A tryptophan sits in a loop of the target, a cysteine-rich CPCC domain-containing protein from Archangiaceae, in a site that mixes aromatic rings with acidic side chains. What should a 65-residue minibinder offer such a surface? Every structure and binding effect here is computed, not measured.

The target: MRREQLVRLIAREVVARRPPHEKLSGLYEYWGWDEDSPDWWRLPSSVRQEMLQRPGSPPKLWRSTYDTFFEIAEEEARKLVRNEALLAEARELGVEVDRVEGAPASAEPCPCCGFRTFEWRGEYDVCPVCSWEDDGGEDAFDDGPEKLARFSSPNHMTRAEYRRQYERQREEALHSGDPERLHKYERFPR

The starting binder: SRTVEEIEVDGARVRIIRTDFGTKLVIVRGDQVVVYFFRPNGSGYVIRHRNRSPEMDEIARRVMR

Co-folded model of the target and the binder:
Amino acid sequence: MRREQLVRLIAREVVARRPPHEKLSGLYEYWGWDEDSPDWWRLPSSVRQEMLQRPGSPPKLWRSTYDTFFEIAEEEARKLVRNEALLAEARELGVEVDRVEGAPASAEPCPCCGFRTFEWRGEYDVCPVCSWEDDGGEDAFDDGPEKLARFSSPNHMTRAEYRRQYERQREEALHSGDPERLHKYERFPR
Amino acid sequence: SRTVEEIEVDGARVRIIRTDFGTKLVIVRGDQVVVYFFRPNGSGYVIRHRNRSPEMDEIARRVMR
């Protein structure tokens, strides 16, 4: 199975299990796409027409045609997840798959934890593994002590301090038996 | 998916990152940085506000117009 197909099957199953009232309450976050939105043409034509006719007025009644918004979000959330983790998730959801072909999208290592969690550096995105806020620049995971000791304003401490804090949390999580959540992403070799 | 554009407005470098879930503006003027996020519905907020000023807000409004 191609990776993109597996991710779509997982996303569809995850969204289908989500209660309609939770999805309806979140719909305002998406209501306002137009033809310049990257995935506009994935929406059902009825949804596109409804949005163009009523900009700024999200629906009050749930319809399953709105699931596409949430499916796209769940697909995006798995863009960098390694194939073994996708297979494990598929198994838990009852999605039948033997193997996955393809690779995660290209990503740079988090300068704090080294997991490949940033498709783009310097956009103030938050690492999904260690929560490091990436203000960008020339920071690298394998930087020397001088760079690791520099204060990081968005993270309120040095990268060295943050990394030690994360490593303690990771040790506790591995001891509690939840290692798969910690290893969803590919890691930069040391 | 996403698209990225960089422009210059009033001596500030503006990186425009458009996604399905909203638009992020990273506005850099000298050593000052403000980051804005705008939902598809047009509502927005300041992600990084340390260097926020009326001038930076006006740049963001002009870009999002």

That tryptophan is Trp33, and binder loops at positions 20 and 40 rest against it. Binder strands cover another target patch, around Glu123, Tyr124 and Asp125. Each mutant is compared with the parent sequence, the best design so far.

## Histidine at 15

Does Arg15 to His damage the interface? Yes, predicted binding suffers. From the binder's second strand, arginine just grazes target Arg121 and Glu123. Histidine is shorter and mostly neutral, which may weaken attraction to the glutamate, but the mutant cannot be placed reliably.

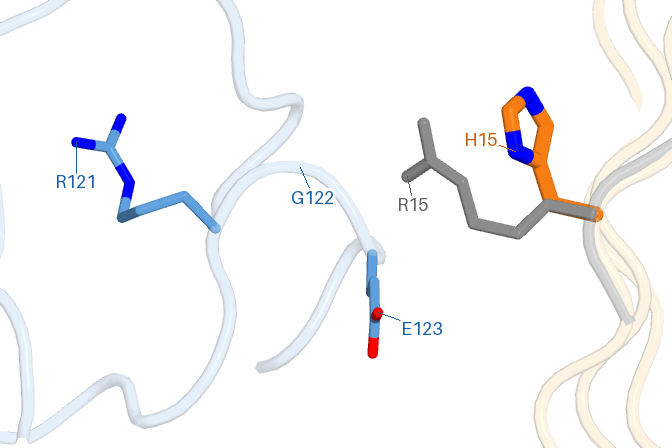
Arg15 to His, overlaid on the parent's pose near Arg121, Gly122 and Glu123, with the old side chain gray, the new orange and target residues blue. In every panel, a dashed line is a polar contact in that particular model; the text follows the consensus of the predictions, so the two can differ.

## Phenylalanine at 20

Does Asp20 to Phe make the binder bind better? Yes, predicted binding goes up, and this becomes the parent sequence. Aspartate in this loop sits close to a like charge, target Asp39. Phenylalanine keeps the backbone hydrogen bond to Trp33 and settles against target Tyr30, Ile72 and Ala73. Both relief of repulsion and new packing may contribute.

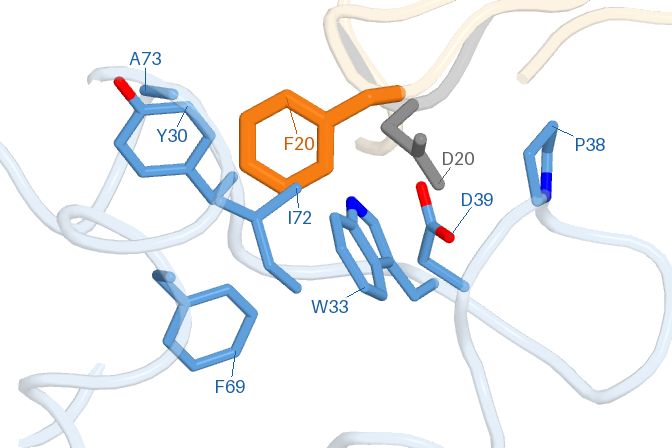
Asp20 to Phe, with target Tyr30, Trp33, Asp39, Ile72 and Ala73.

## Threonine at 2

Would Arg2 to Thr be a step backward? Yes, modelled binding worsens sharply. Arg2, in the binder's opening loop, lies against target Trp120 and forms a salt bridge with Glu123. Short, neutral threonine presumably replaces neither contact, though its pose is uncertain.

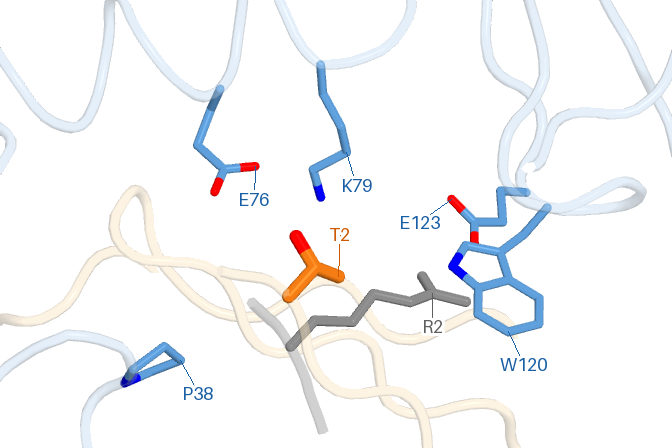
Arg2 to Thr, with target Trp120 and Glu123.

## Proline at 2

Arg2 to Pro: good idea or bad idea? Bad idea; predicted binding drops steeply. No dependable pose emerges, but proline lacks the reach and charge that arginine offers target Trp120 and Glu123.

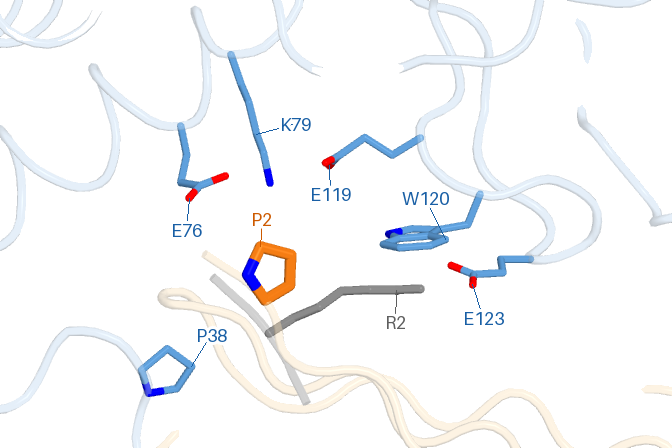
Arg2 to Pro, with target Glu119, Trp120 and Glu123.

## Phenylalanine at 2

Does the Arg2 to Phe mutant bind less or more avidly than the parent sequence? Less avidly, by prediction. A ring could in principle meet target Trp120, but it cannot form a salt bridge with Glu123. The placement is again unresolved, and Arg2 stays.

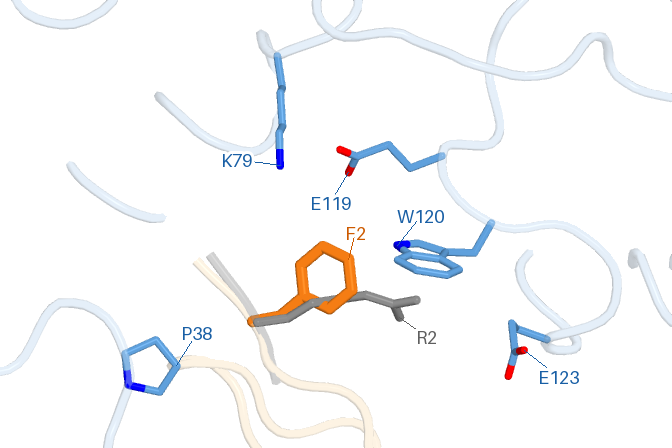
Arg2 to Phe, with target Pro38, Trp120 and Glu123.

## Leucine at 40

What is your call on Pro40 to Leu: keep, cut or indifferent? Cut; computed binding worsens. This loop proline nestles against target Tyr30, Gly32 and Trp33. Leucine loses Tyr30, and may also loosen a turn that proline holds in shape.

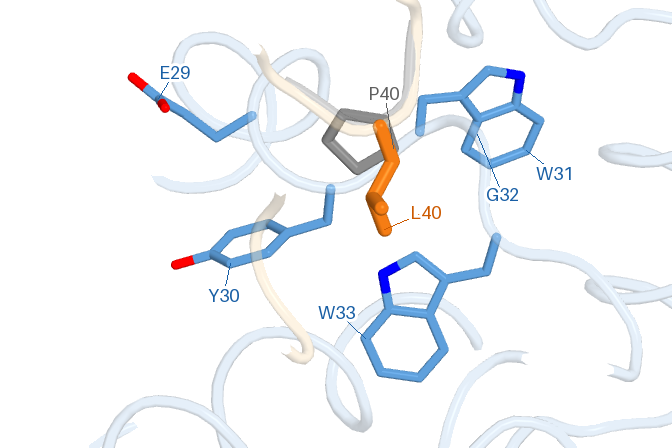
Pro40 to Leu, with target Tyr30, Gly32 and Trp33.

## Serine at 48

Can you tell whether Arg48 to Ser damages the interface? It is predicted to benefit binding, so Ser48 joins the parent sequence. On the binder's fifth strand, a salt bridge to target Glu133 becomes a hydrogen bond, while binder Lys24 loses its bridge to Glu123. These contacts do not explain the gain.

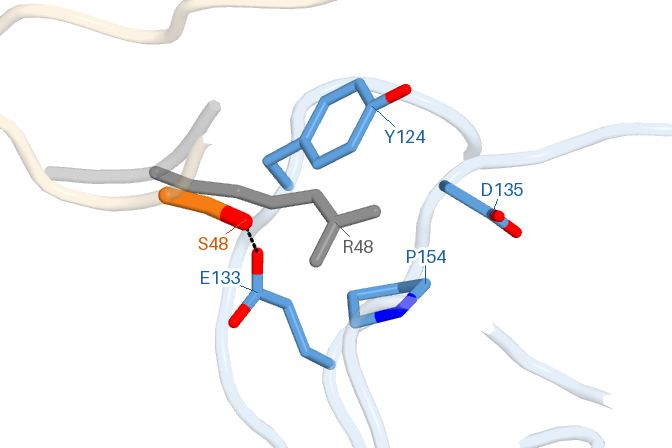
Arg48 to Ser, with target Tyr124 and Glu133.

## Asparagine at 20

Does Phe20 to Asn improve binding? Yes, predicted binding rises, and Asn20 is carried forward. Asparagine gives up the ring's contacts with target Tyr30, Ile72 and Ala73, but hydrogen bonds to both the backbone and side chain of Asp39. Meanwhile, binder Phe21 gains contact with Trp33 and Ile72. The amide seems to offer the original aspartate's shape without its charge.

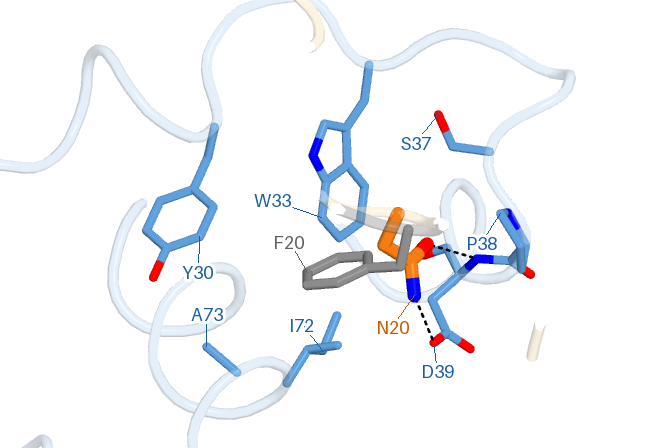
Phe20 to Asn, with target Trp33, Pro38, Asp39 and Ile72.

## Lysine at 2

Would Arg2 to Lys set this binder back? Yes, predicted binding is far worse. Lysine still touches target Trp120 and pairs with Glu123, although binder Arg15 loses the salt bridge it now makes to that glutamate. That hardly accounts for so large a fall; perhaps arginine's flat guanidinium group fits this spot better.

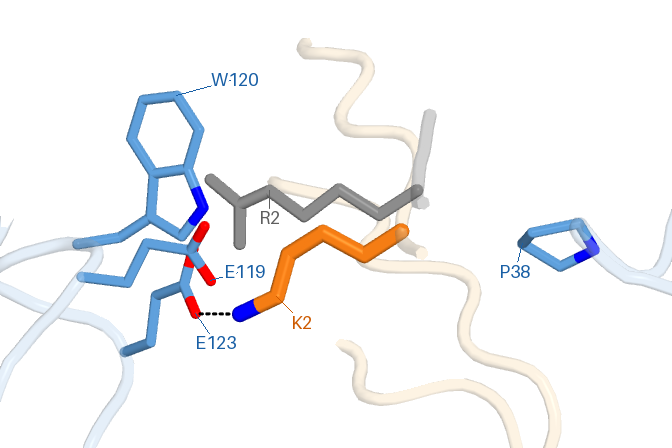
Arg2 to Lys, with target Trp120 and Glu123.

## Histidine at 15 in a new setting

Arg15 to His in the present parent sequence: good idea or bad? Bad; expected affinity drops. Arginine's salt bridge with target Glu123 disappears, and histidine finds no lasting partner. Binder Val26 also loses contact with Tyr124, and Ser48 with Glu133, so the cost may be spread out.

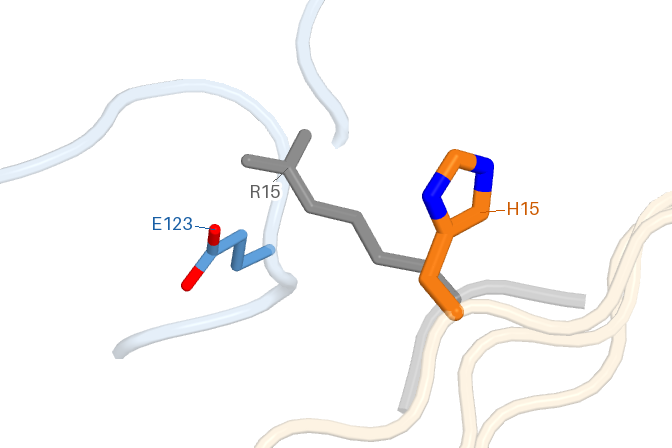
Arg15 to His, with target Glu123.

## Phenylalanine at 52

Does the Arg52 to Phe mutant bind less or more avidly? About equally, as modelled, so the parent sequence stands. Neither side chain makes a stable contact with the target from this binder loop, which probably explains the tie.

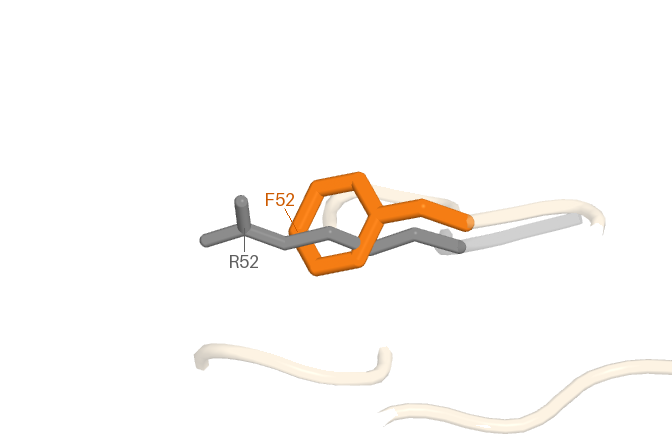
Arg52 to Phe, with no target residue near enough to draw.

## Threonine at 20

Your call on Asn20 to Thr: keep, cut or indifferent? Indifferent; predicted binding is flat, and Asn20 stays. Threonine retains the backbone hydrogen bond to target Trp33 and a hydrogen bond to Asp39, which apparently suffices without the Pro38 contact. Binder Arg15 loses its salt bridge here too, a warning against blaming that bridge alone for earlier losses.

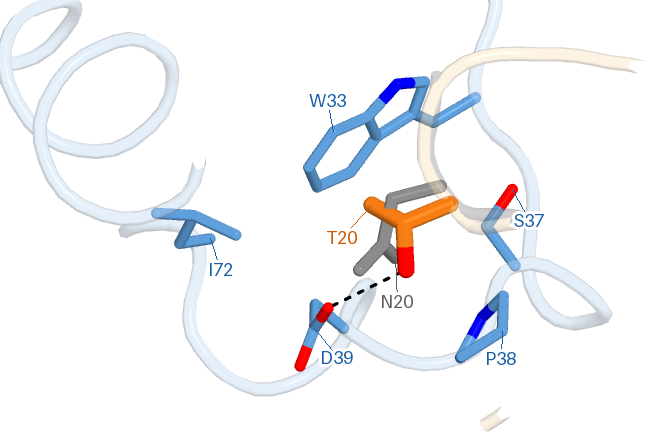
Asn20 to Thr, with target Trp33, Pro38 and Asp39.

## Arginine at 19

Does Thr19 to Arg harm the interface? No, binding is expected to benefit, and Arg19 enters the parent sequence. Threonine, on the binder's second strand, only brushes target Pro38. Arginine reaches Trp120 and forms salt bridges with Glu123 and Asp125. A long cation seems well matched to an aromatic ring flanked by acids.

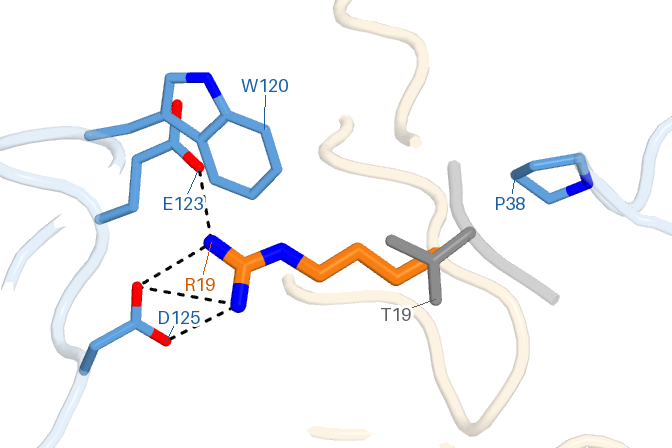
Thr19 to Arg, with target Pro38, Trp120, Glu123 and Asp125.

## Serine at 19

Does Arg19 to Ser tighten binding? No, the mutant is predicted to bind far worse. Serine, like threonine, merely skims target Pro38, leaving Trp120, Glu123 and Asp125 out of reach. This supports the inference that position 19 needs length and positive charge.

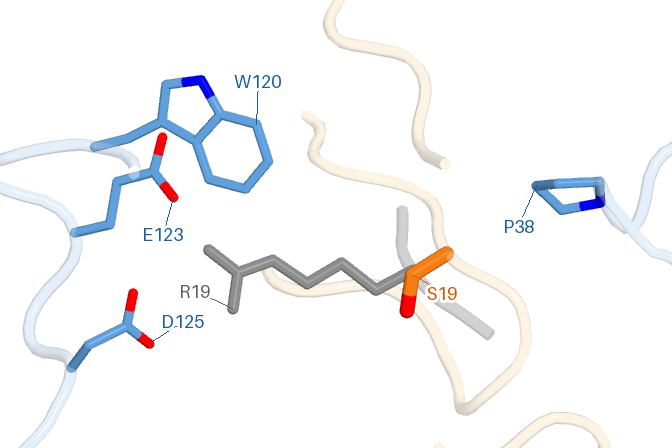
Arg19 to Ser, with target Pro38, Trp120, Glu123 and Asp125.

## Tyrosine at 40

Would Pro40 to Tyr be a step backward? Yes, a long one in computed binding. Like leucine, tyrosine keeps target Gly32 and Trp33 but loses Tyr30. Binder Phe21 also parts from Tyr30, and Asn20 from Pro38 and the Asp39 backbone, suggesting that the bulky ring disturbs the neighbouring loop.

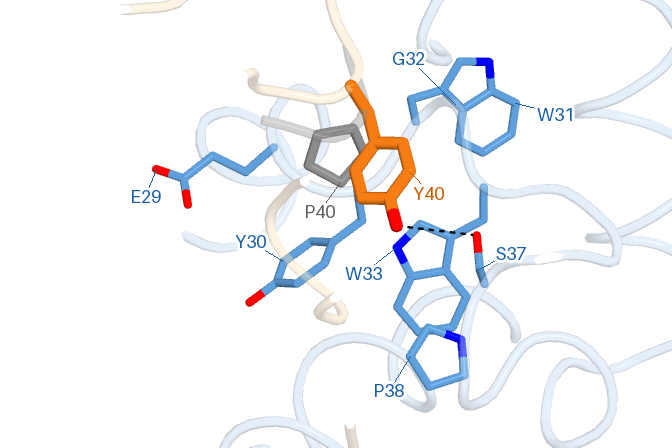
Pro40 to Tyr, with target Tyr30, Gly32, Trp33 and Pro38.

## Alanine at 44

Gly44 to Ala: good idea or bad idea? Neither, really. Predicted binding holds steady, and Gly44 remains. Neither residue engages the target consistently from the binder's fifth strand, and an added backbone hydrogen bond between binder Asn41 and target Trp31 brings no evident advantage.

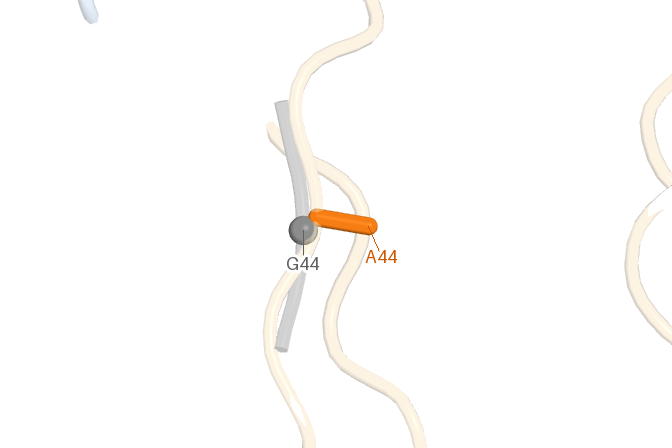
Gly44 to Ala, with no target residue close enough to show.

## Valine at 21

Does the Phe21 to Val mutant bind less or more avidly? Far less avidly, by prediction. From its binder loop, phenylalanine spans target Tyr30, Trp33, Ile72, Ala73 and Glu76. Valine holds none of them, and binder Arg2, Arg19 and Asn20 lose some packing too. Being hydrophobic is apparently not enough without the ring's size.

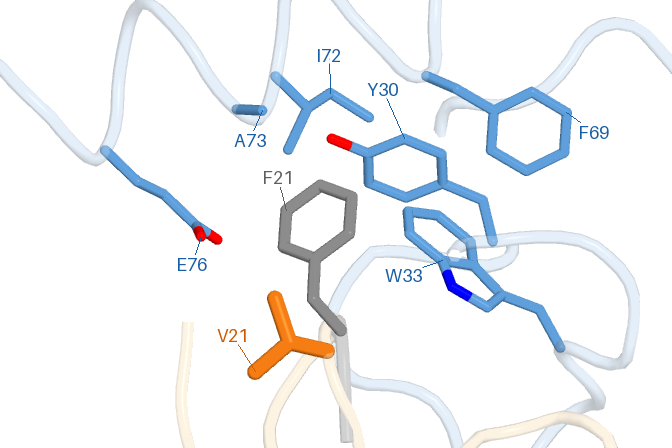
Phe21 to Val, with target Tyr30, Trp33, Ile72, Ala73 and Glu76.

## What the target wants

The best design carries Thr19 to Arg, Asp20 to Asn and Arg48 to Ser, and is predicted to bind far better than the start.

Its sequence: SRTVEEIEVDGARVRIIRRNFGTKLVIVRGDQVVVYFFRPNGSGYVISHRNRSPEMDEIARRVMR

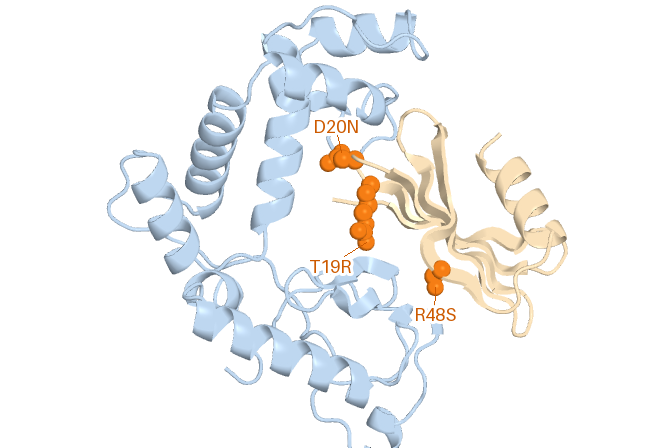
The whole final complex, with the target pale blue, the binder pale orange and side chains that differ from the start as orange spheres.

The predictions favor arginine at binder positions 2 and 19, facing target Trp120 and its acidic neighbours, with Arg15 in support. Around target Trp33 they favor a large ring at binder position 21, compact proline at 40, and a neutral hydrogen bonder, asparagine or threonine, at 20. Serine is preferred to arginine at 48 for unclear reasons, while the substitutions tried at 44 and 52 matter little.

They argue against putting an acid beside target Asp39, enlarging binder Pro40, shortening the side chains at 15, 19 or 21, and replacing Arg2, even with lysine.